The target was an integrase catalytic domain-containing protein from Actinomycetota, and the sequence used may represent just one domain of it. The binder was a helical miniprotein of 69 residues.

Target sequence: MTGIGTAVGAMSPIAPNVIWAMDFQFDTTADGRTIKMLNVIDEFTREALAIHVDRAINADGVVDILDQLALTYGAPHYVRFDNGPEFVAHAVNDWCRFNGTGSLFIDPGSPWQNAWIESFNGRLRDELLNSWRFDSLLEARVIIEDWRIDYNANRPHSAHHGLSPAEFALQWTSTHQPQAA

Starting binder sequence: DQLLKAAKIFLEEYAERLESGSEPIIELIKRGAKKLKKTPDFDKDRVITIARAAGMLEEDLEALREALQ

Modelled complex:
């Protein structure tokens, strides 16, 4: 029954790699041209798995990022996103089917169902995007990726009792490894 | 952050050379790697992660990884 757009507010992950939340976020370079970010987080660890930065990202671009992440982490049980045109496209739906990944579309008018990624987007805006004037796409890619590294390693989360996403992920792995010594 | 500044400059030079078709890219990578390793906050994995995000080609990333040893 994976891949069905179900009531997503009832699903809470209990392990890493169960639910990835995805959303688009926008900014501009100094010349006024758009930059588009595809943000992907692990809902359990709150890790920022990717912030892919480009001038445009269509459904095939989303699939490319999902493929890359799946090579690194294995495909998740579910992906959660809004009903945006890129996410409802055949390419993303086909990717989910081929990988055995369920689609969790948030209900219209229910923004709280994607609250974790909305909170992440707000933090990225407040900590970086509001403070940087990017002169180029390359600068945006460099600066945003460095922020992602720092966020995962150092940003405390109350959901993790003050641990960063990477610290929480390591703690979880250490306590859930088979045959731990 | 001295490493981040140096990495941005290096990647801007790389992107310019890639557009122009100038050769050899390997000499730019070796020169850039030498400068990066001299920064007091040098971190190889941080550089590689940023370079990949900036769009560096995989063969050039391998050359960069070797040069940063």
């Amino acid at each position: 029954m994976t891949g069905i757009g179900t009531a997503v507010g009832a699903m809470s992950p209990i392990a890493p790699n169960v639910i990835w939340a995805m959303d688009f976020q926008f900014d501009t370079t100094a010349d006024g041209r758009t930059i588009k970010m595809l943000n992907v987080i692990d809902e359990f660890t709150r890790e920022a798995l990717a912030i892919h930065v480009d001038r445009a990202i269509n459904a095939d671009g989303v699939v490319d990022i999902l493929d890359q992440l799946a090579l690194t982490y294995g495909a998740p049980h579910y992906v959660r996103f809004d009903n945006g045109p890129e996410f409802v496209a055949h390419a993303v739906n086909d990717w989910c089917r081929f990988n055995g990944t369920g689609s969790l579309f948030i209900d219209p008018g229910s923004p709280w169902q994607n609250a974790w990624i909305e909170s992440f987007n707000g933090r990225l805006r407040d900590e970086l995007l509001n403070s940087w004037r990017f002169d180029s796409l390359l600068e945006a890619r460099v600066i945003i990726e460095d922020w992602r590294i720092d966020y995962n390693a150092n940003r405390p989360h109350s959901a993790h009792h003050g641990l960063s996403p990477a610290e929480f992920a390591l703690q979880w792995t250490s306590t859930h490894q088979p045959q731990a010594a | 952050d001295q490493l981040l500044k140096a990495a941005k400059i290096f990647l801007e030079e790389y992107a310019e050379r890639l557009e122009s078709g100038s050769e050899p890219i390997i000499e730019l990578i070796k020169r850039g790697a030498k400068k990066l390793k001299k920064t007091p906050d040098f971190d190889k994995d941080r550089v590689i992660t940023i370079a990949r995000a900036a769009g560096m080609l995989e063969e050039d990333l391998e050359a960069l990884r070797e040069a940063l040893q």

The site was a helical stretch of the target running from Leu138 to Asp150. It offered a mixed surface, with the hydrophobic Leu138, Val142, Ile143 and Ile149 set among the acidic Glu139, Glu145, Asp146 and Asp150 and the basic Arg141.

The starting binder met this surface with its first and third helices. From helix 1, Leu4 packed against the target's Ile143 and Asp146, Lys8 formed a salt bridge with Glu139, and Glu12 rested on Leu138. From helix 3, Arg46 paired with the target's Asp146, Thr49 lay against Glu145 and Ile149, Ile50 covered Val142 and Asp146, and Ala53 met Glu145. All the structures and outcomes described here came from computation, and none was checked by experiment.

## Candidate 1: position 26

Glutamate in place of Ile26, in the binder's second helix, was predicted to strengthen binding relative to the starting design. Neither side chain made a steady contact with the target, so the interface offered no direct explanation. Glutamate is easier to solvate than isoleucine and generally sits well in a helix, so the benefit may have arisen within the binder itself. This candidate became the current lead.

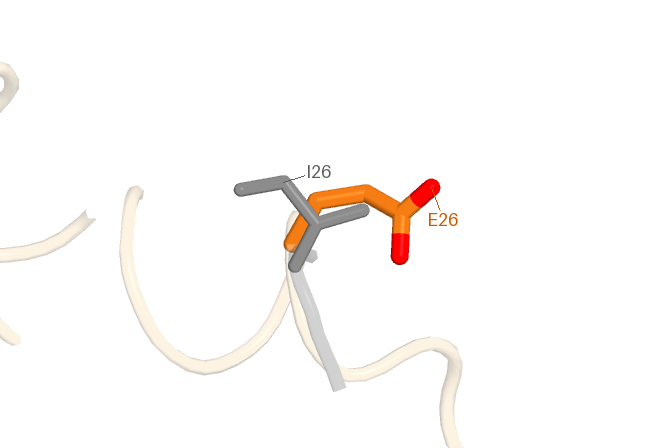
Glutamate in place of binder Ile26, with no target residue near enough to draw; close-ups show the old side chain in gray, the new one in orange and target residues in blue. The close-ups each come from a single predicted structure, whose polar contacts are dashed; the text goes by what most predictions agree on, which may be fewer bonds.

## Candidate 2: position 54

With proline in place of Ala54, predicted affinity decreased sharply. The alanine, in helix 3, had only grazed the target's Leu138, Arg141 and Val142, and with proline the complex could no longer be modelled with confidence. Proline lacks the amide hydrogen needed for helical hydrogen bonding, so it probably distorted a part of the helix lying right against the target. Ala54 was kept.

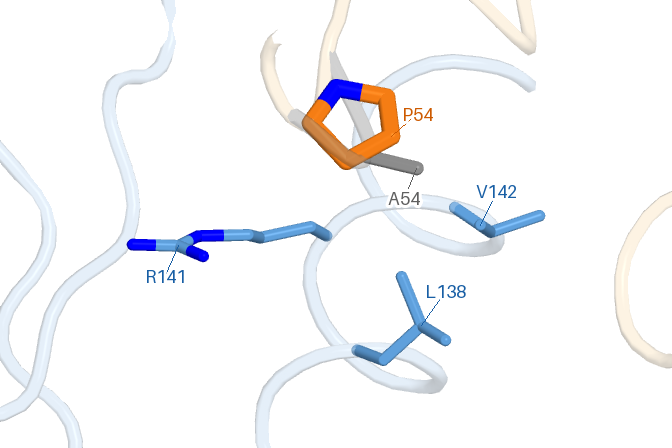
Proline in place of binder Ala54, shown with target Leu138, Arg141 and Val142.

## Candidate 3: position 4

Glutamine in place of Leu4 was predicted to be strongly deleterious. Leucine had packed from helix 1 onto the target's Ile143 and Asp146, whereas the mutant had no reliable bound arrangement. Glutamine is of broadly similar size but ends in a polar amide, which would be a poor partner for Ile143. I would infer that the hydrophobic character of this contact mattered. The current lead stood.

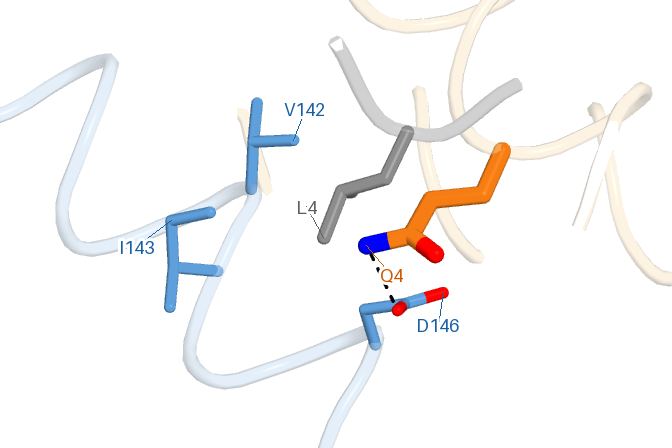
Glutamine in place of binder Leu4, beside target Val142, Ile143 and Asp146.

## Candidate 4: position 53

Tryptophan in place of Ala53 was predicted to impair binding severely. The alanine's methyl group had sat against the target's Glu145, and no dependable placement emerged for the mutant. Where two helices approach closely enough for alanine to make contact, there is often little room for anything larger, and the indole ring most likely prevented helix 3 from seating. The mutation was dropped.

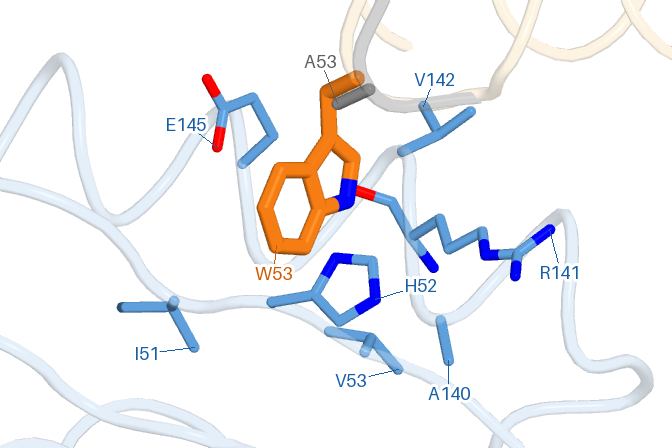
Tryptophan in place of binder Ala53, laid onto the earlier design's pose, with target residues including Ile51, His52, Val53, Arg141, Val142 and Glu145.

## Candidate 5: position 4

Predicted binding was greatly reduced by phenylalanine in place of Leu4. The leucine's packing on the target's Ile143 and Asp146 gave way to an uncertain model of the complex. Phenylalanine is amply hydrophobic, but its ring is larger, flat and rigid. Taken with the glutamine result, this suggested that the position needed the shape of leucine as well as its nonpolar surface. Leu4 stayed.

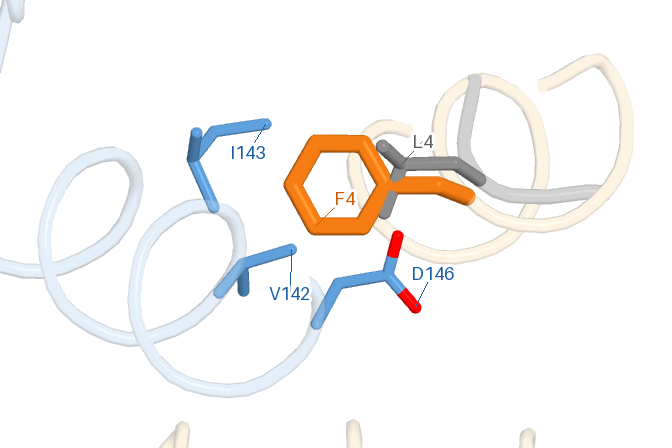
Phenylalanine in place of binder Leu4, superimposed on the earlier design's pose near target Val142, Ile143 and Asp146.

## Candidate 6: positions 4, 15 and 50

This candidate combined tyrosine in place of Leu4, isoleucine in place of Ala15 and valine in place of Ile50. Together they were predicted to weaken binding drastically. In the current lead, Leu4 lay on the target's Ile143 and Asp146, Ala15 brushed Leu138, and Ile50 packed on Val142 and Asp146. The triple mutant could not be positioned with any confidence.

An aromatic ring at position 4 was an obvious suspect after the phenylalanine result. However, isoleucine added bulk near the target's Leu138 and valine shortened a central packing residue, so the blame could not be assigned to one mutation. None was carried forward.

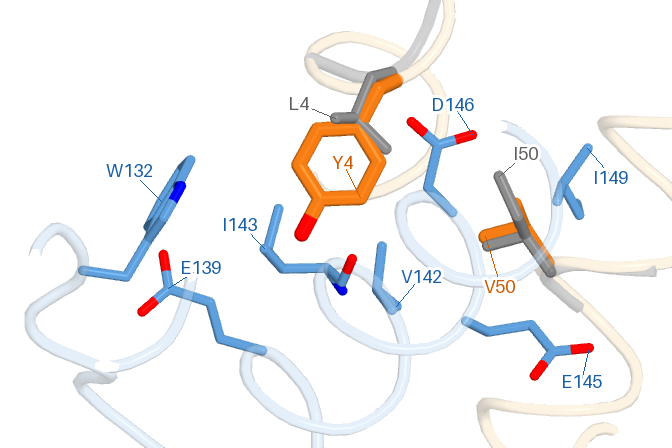
Tyrosine in place of binder Leu4 and valine in place of Ile50, laid onto the earlier design's pose, with target residues including Val142, Ile143, Glu145 and Asp146.

## Candidate 7: position 49

Predicted affinity increased with serine in place of Thr49. Threonine had packed from helix 3 against both Glu145 and Ile149 of the target, while serine retained only the contact with Ile149. Less contact was therefore not necessarily a loss. Removing the branching methyl group may have eased crowding near Glu145, or simply suited the helix better. This became the current lead, carrying Glu26 and Ser49.

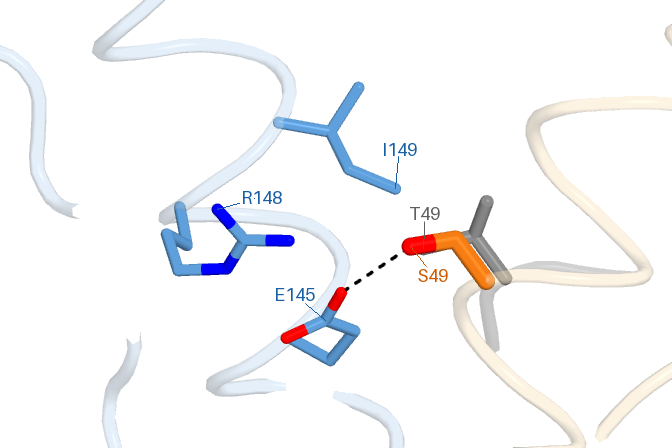
Serine in place of binder Thr49, shown with target Glu145, Arg148 and Ile149.

## Candidate 8: positions 1, 7 and 17

Serine in place of Asp1, threonine in place of Ala7 and valine in place of Arg17 were jointly predicted to be beneficial. None of these positions, at the N terminus and along helix 1, touched the target steadily before or after. The gains appeared on helix 3, where Arg46 acquired a hydrogen bond to the backbone of the target's Asp146 and Ile50 extended its packing to Glu145.

This looked like a small adjustment in how the binder sat. Asp1 had been near the target's Asp146 in the starting model, so removing its negative charge may also have helped, but no candidate separated the mutations. All three passed into the current lead.

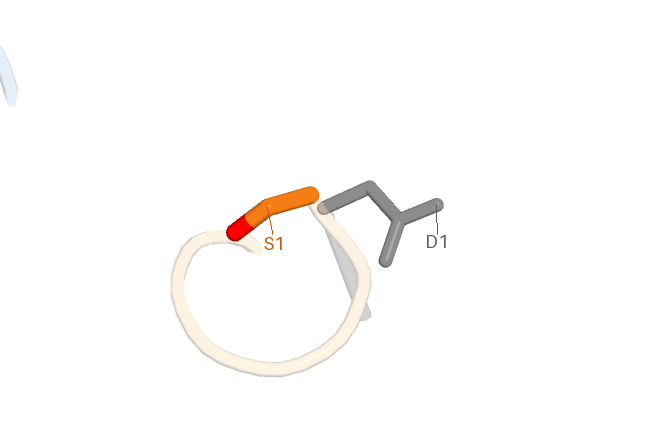
Serine in place of binder Asp1, with no target residue close enough to be drawn.

## Candidate 9: positions 5, 36 and 58

Arginine in place of Lys5, isoleucine in place of Leu36 and proline in place of Glu58 left predicted binding essentially unchanged. These residues, in helices 1, 2 and 4 respectively, had no sustained contact with the target in either form. The first two mutations were conservative. The proline may have been tolerated because it lay near the start of a helix, where its missing amide hydrogen costs little. The set was not adopted.

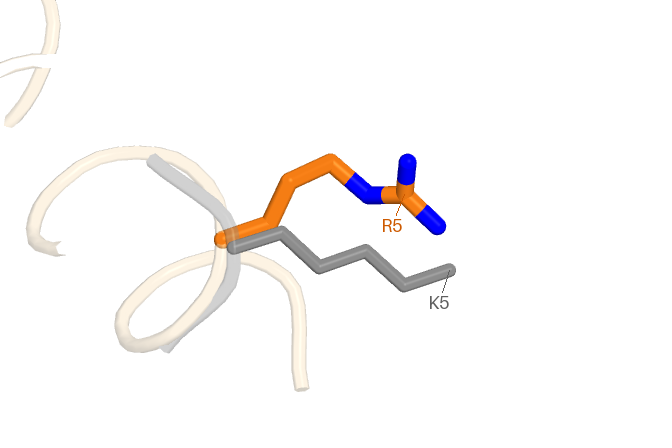
Arginine in place of binder Lys5, with no target residue within drawing range.

## Candidate 10: position 49

Alanine in place of Ser49 was predicted to be neutral. In the current lead, serine by now made only glancing contact with the target's Glu145 and Ile149, and alanine did the same. The hydroxyl thus seemed dispensable, and the earlier gain over threonine was more plausibly a matter of having a small, unbranched side chain. Ser49 remained.

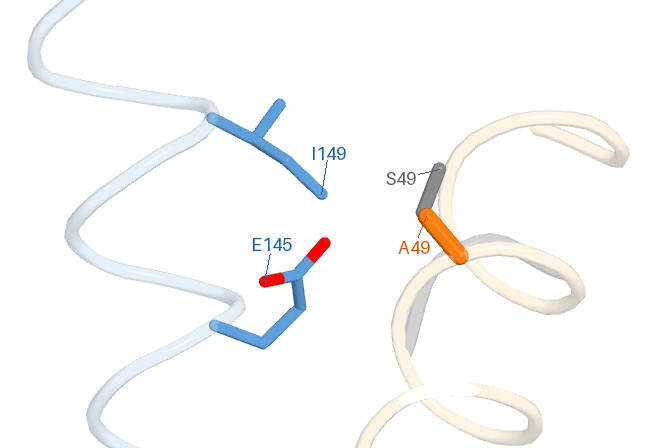
Alanine in place of binder Ser49, next to target Glu145 and Ile149.

## Candidate 11: position 12

With glutamine in place of Glu12, predicted affinity stayed about the same. Both side chains reached from helix 1 to pack on the target's Leu138. A leucine offers no partner for a charge, and the two residues share the same short aliphatic stem, which probably explained why they were interchangeable. The current lead kept its glutamate.

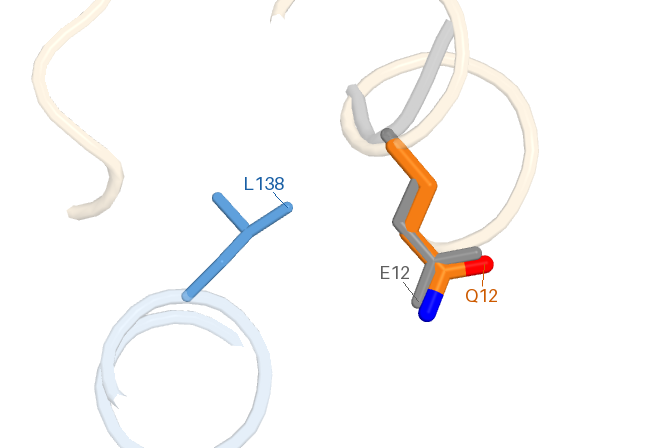
Glutamine in place of binder Glu12, beside target Leu138.

## Candidate 12: position 11

Phenylalanine in place of Leu11 was predicted to weaken binding. Leucine, in helix 1, had lightly touched the target's Leu138 and Val142. The ring packed more fully on Leu138 but no longer touched Val142. Firmer hydrophobic contact might have been expected to help, so I suspect that accommodating the ring disturbed the fit nearby or the binder's own packing. Leu11 was retained.

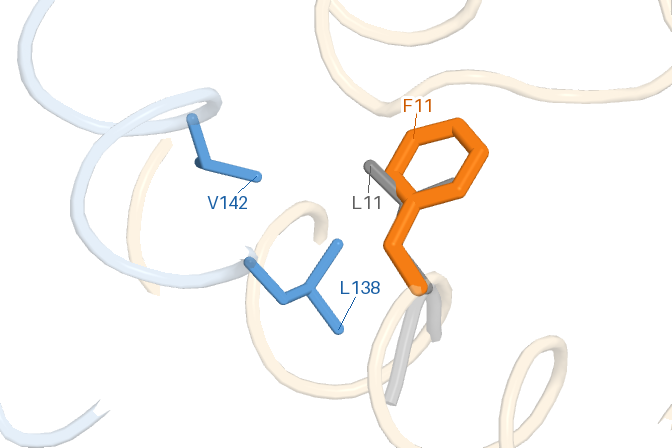
Phenylalanine in place of binder Leu11, shown with target Leu138 and Val142.

## Candidate 13: position 12

Aspartate in place of Glu12 made no appreciable difference to predicted binding. Shorter by a methylene group, it only skimmed the target's Leu138, on which glutamate had packed. Since neither removing the charge nor shortening the side chain mattered, this contact at the edge of the site appeared to contribute little. The current lead was unchanged.

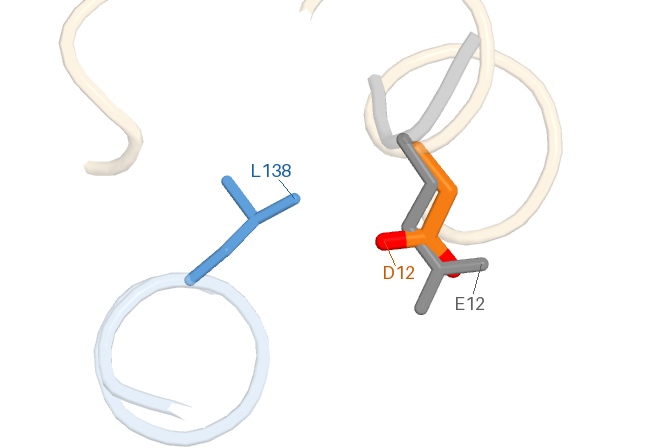
Aspartate in place of binder Glu12, near target Leu138.

## Candidate 14: position 50

Leucine in place of Ile50 was predicted to have a neutral effect. It covered the same target residues as isoleucine, namely Val142, Glu145 and Asp146, although the binder's Glu12 lost its packing on Leu138. The patch apparently accepted an aliphatic side chain of this size with either branching pattern. That the Glu12 contact could go without a clear cost agreed with the mutations at that position. Ile50 stayed.

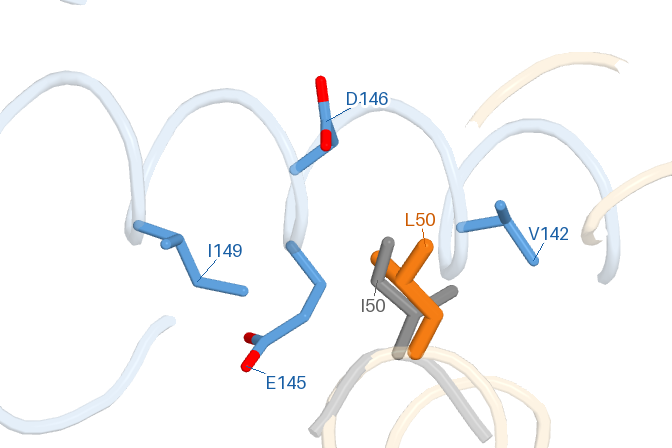
Leucine in place of binder Ile50, among target Val142, Glu145, Asp146 and Ile149.

## Candidate 15: position 8

Predicted binding was about the same with methionine in place of Lys8. Lysine had both packed on the target's Glu139 and formed a salt bridge with it. Methionine gave up the charge pairing but kept the packing and spread onto Val142 and Ile143, while the backbone of the binder's Ala54 gained a hydrogen bond to the target's Arg141. The new contacts plausibly offset the lost salt bridge. With no net gain, the mutation was not taken up.

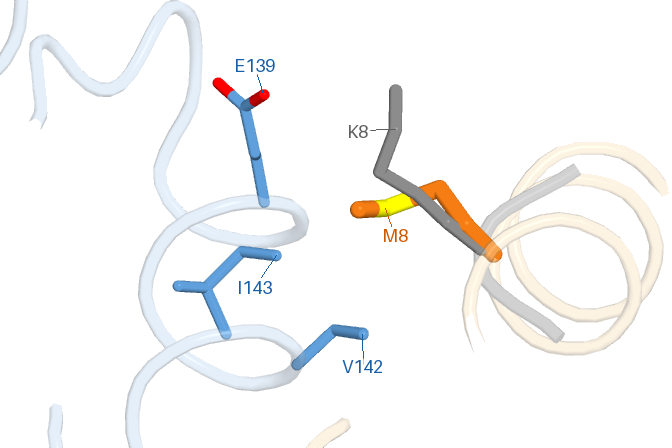
Methionine in place of binder Lys8, shown with target Glu139, Val142 and Ile143.

## The final design and its interface

The best design was candidate 8, which carried Ser1, Thr7, Val17, Glu26 and Ser49. Its complex was modelled with confidence, and its predicted binding was greatly improved over the start.

Final binder sequence: SQLLKATKIFLEEYAEVLESGSEPIEELIKRGAKKLKKTPDFDKDRVISIARAAGMLEEDLEALREALQ

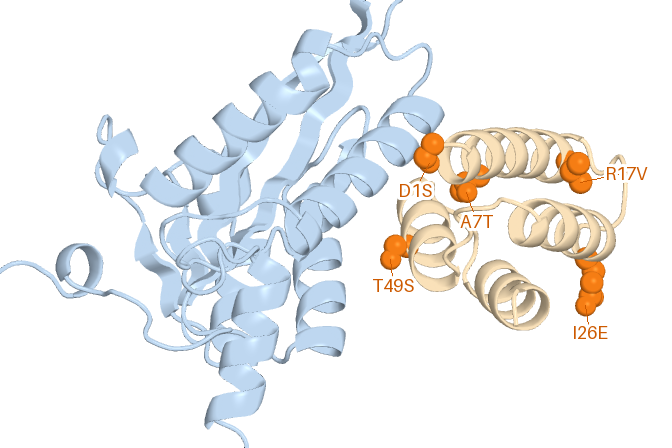
The whole final complex, with the target in pale blue, the binder in pale orange and the side chains that differ from the start as orange spheres.

The improvements came from trimming position 49 and from mutations outside the direct contacts, while the main interface side chains stayed as they began. For this target, the predictions favored leucine at binder position 4, against Ile143 and Asp146, and isoleucine or leucine at position 50, over Val142, Glu145 and Asp146. Arg46 complemented these by pairing with the target's Asp146, hydrogen bonding to its backbone and packing on Ile149, though it was never varied. Position 8 could be either a lysine paired with the target's Glu139 or a methionine reaching the neighboring hydrophobic residues, and position 12 accepted glutamate, glutamine or aspartate.

Along the rest of helix 3, the predictions favored small side chains, with serine or alanine at 49 and alanine retained at 53 and 54. They argued against a polar amide or an aromatic ring at position 4, phenylalanine at 11, the bulk of tryptophan at 53 and proline at 54.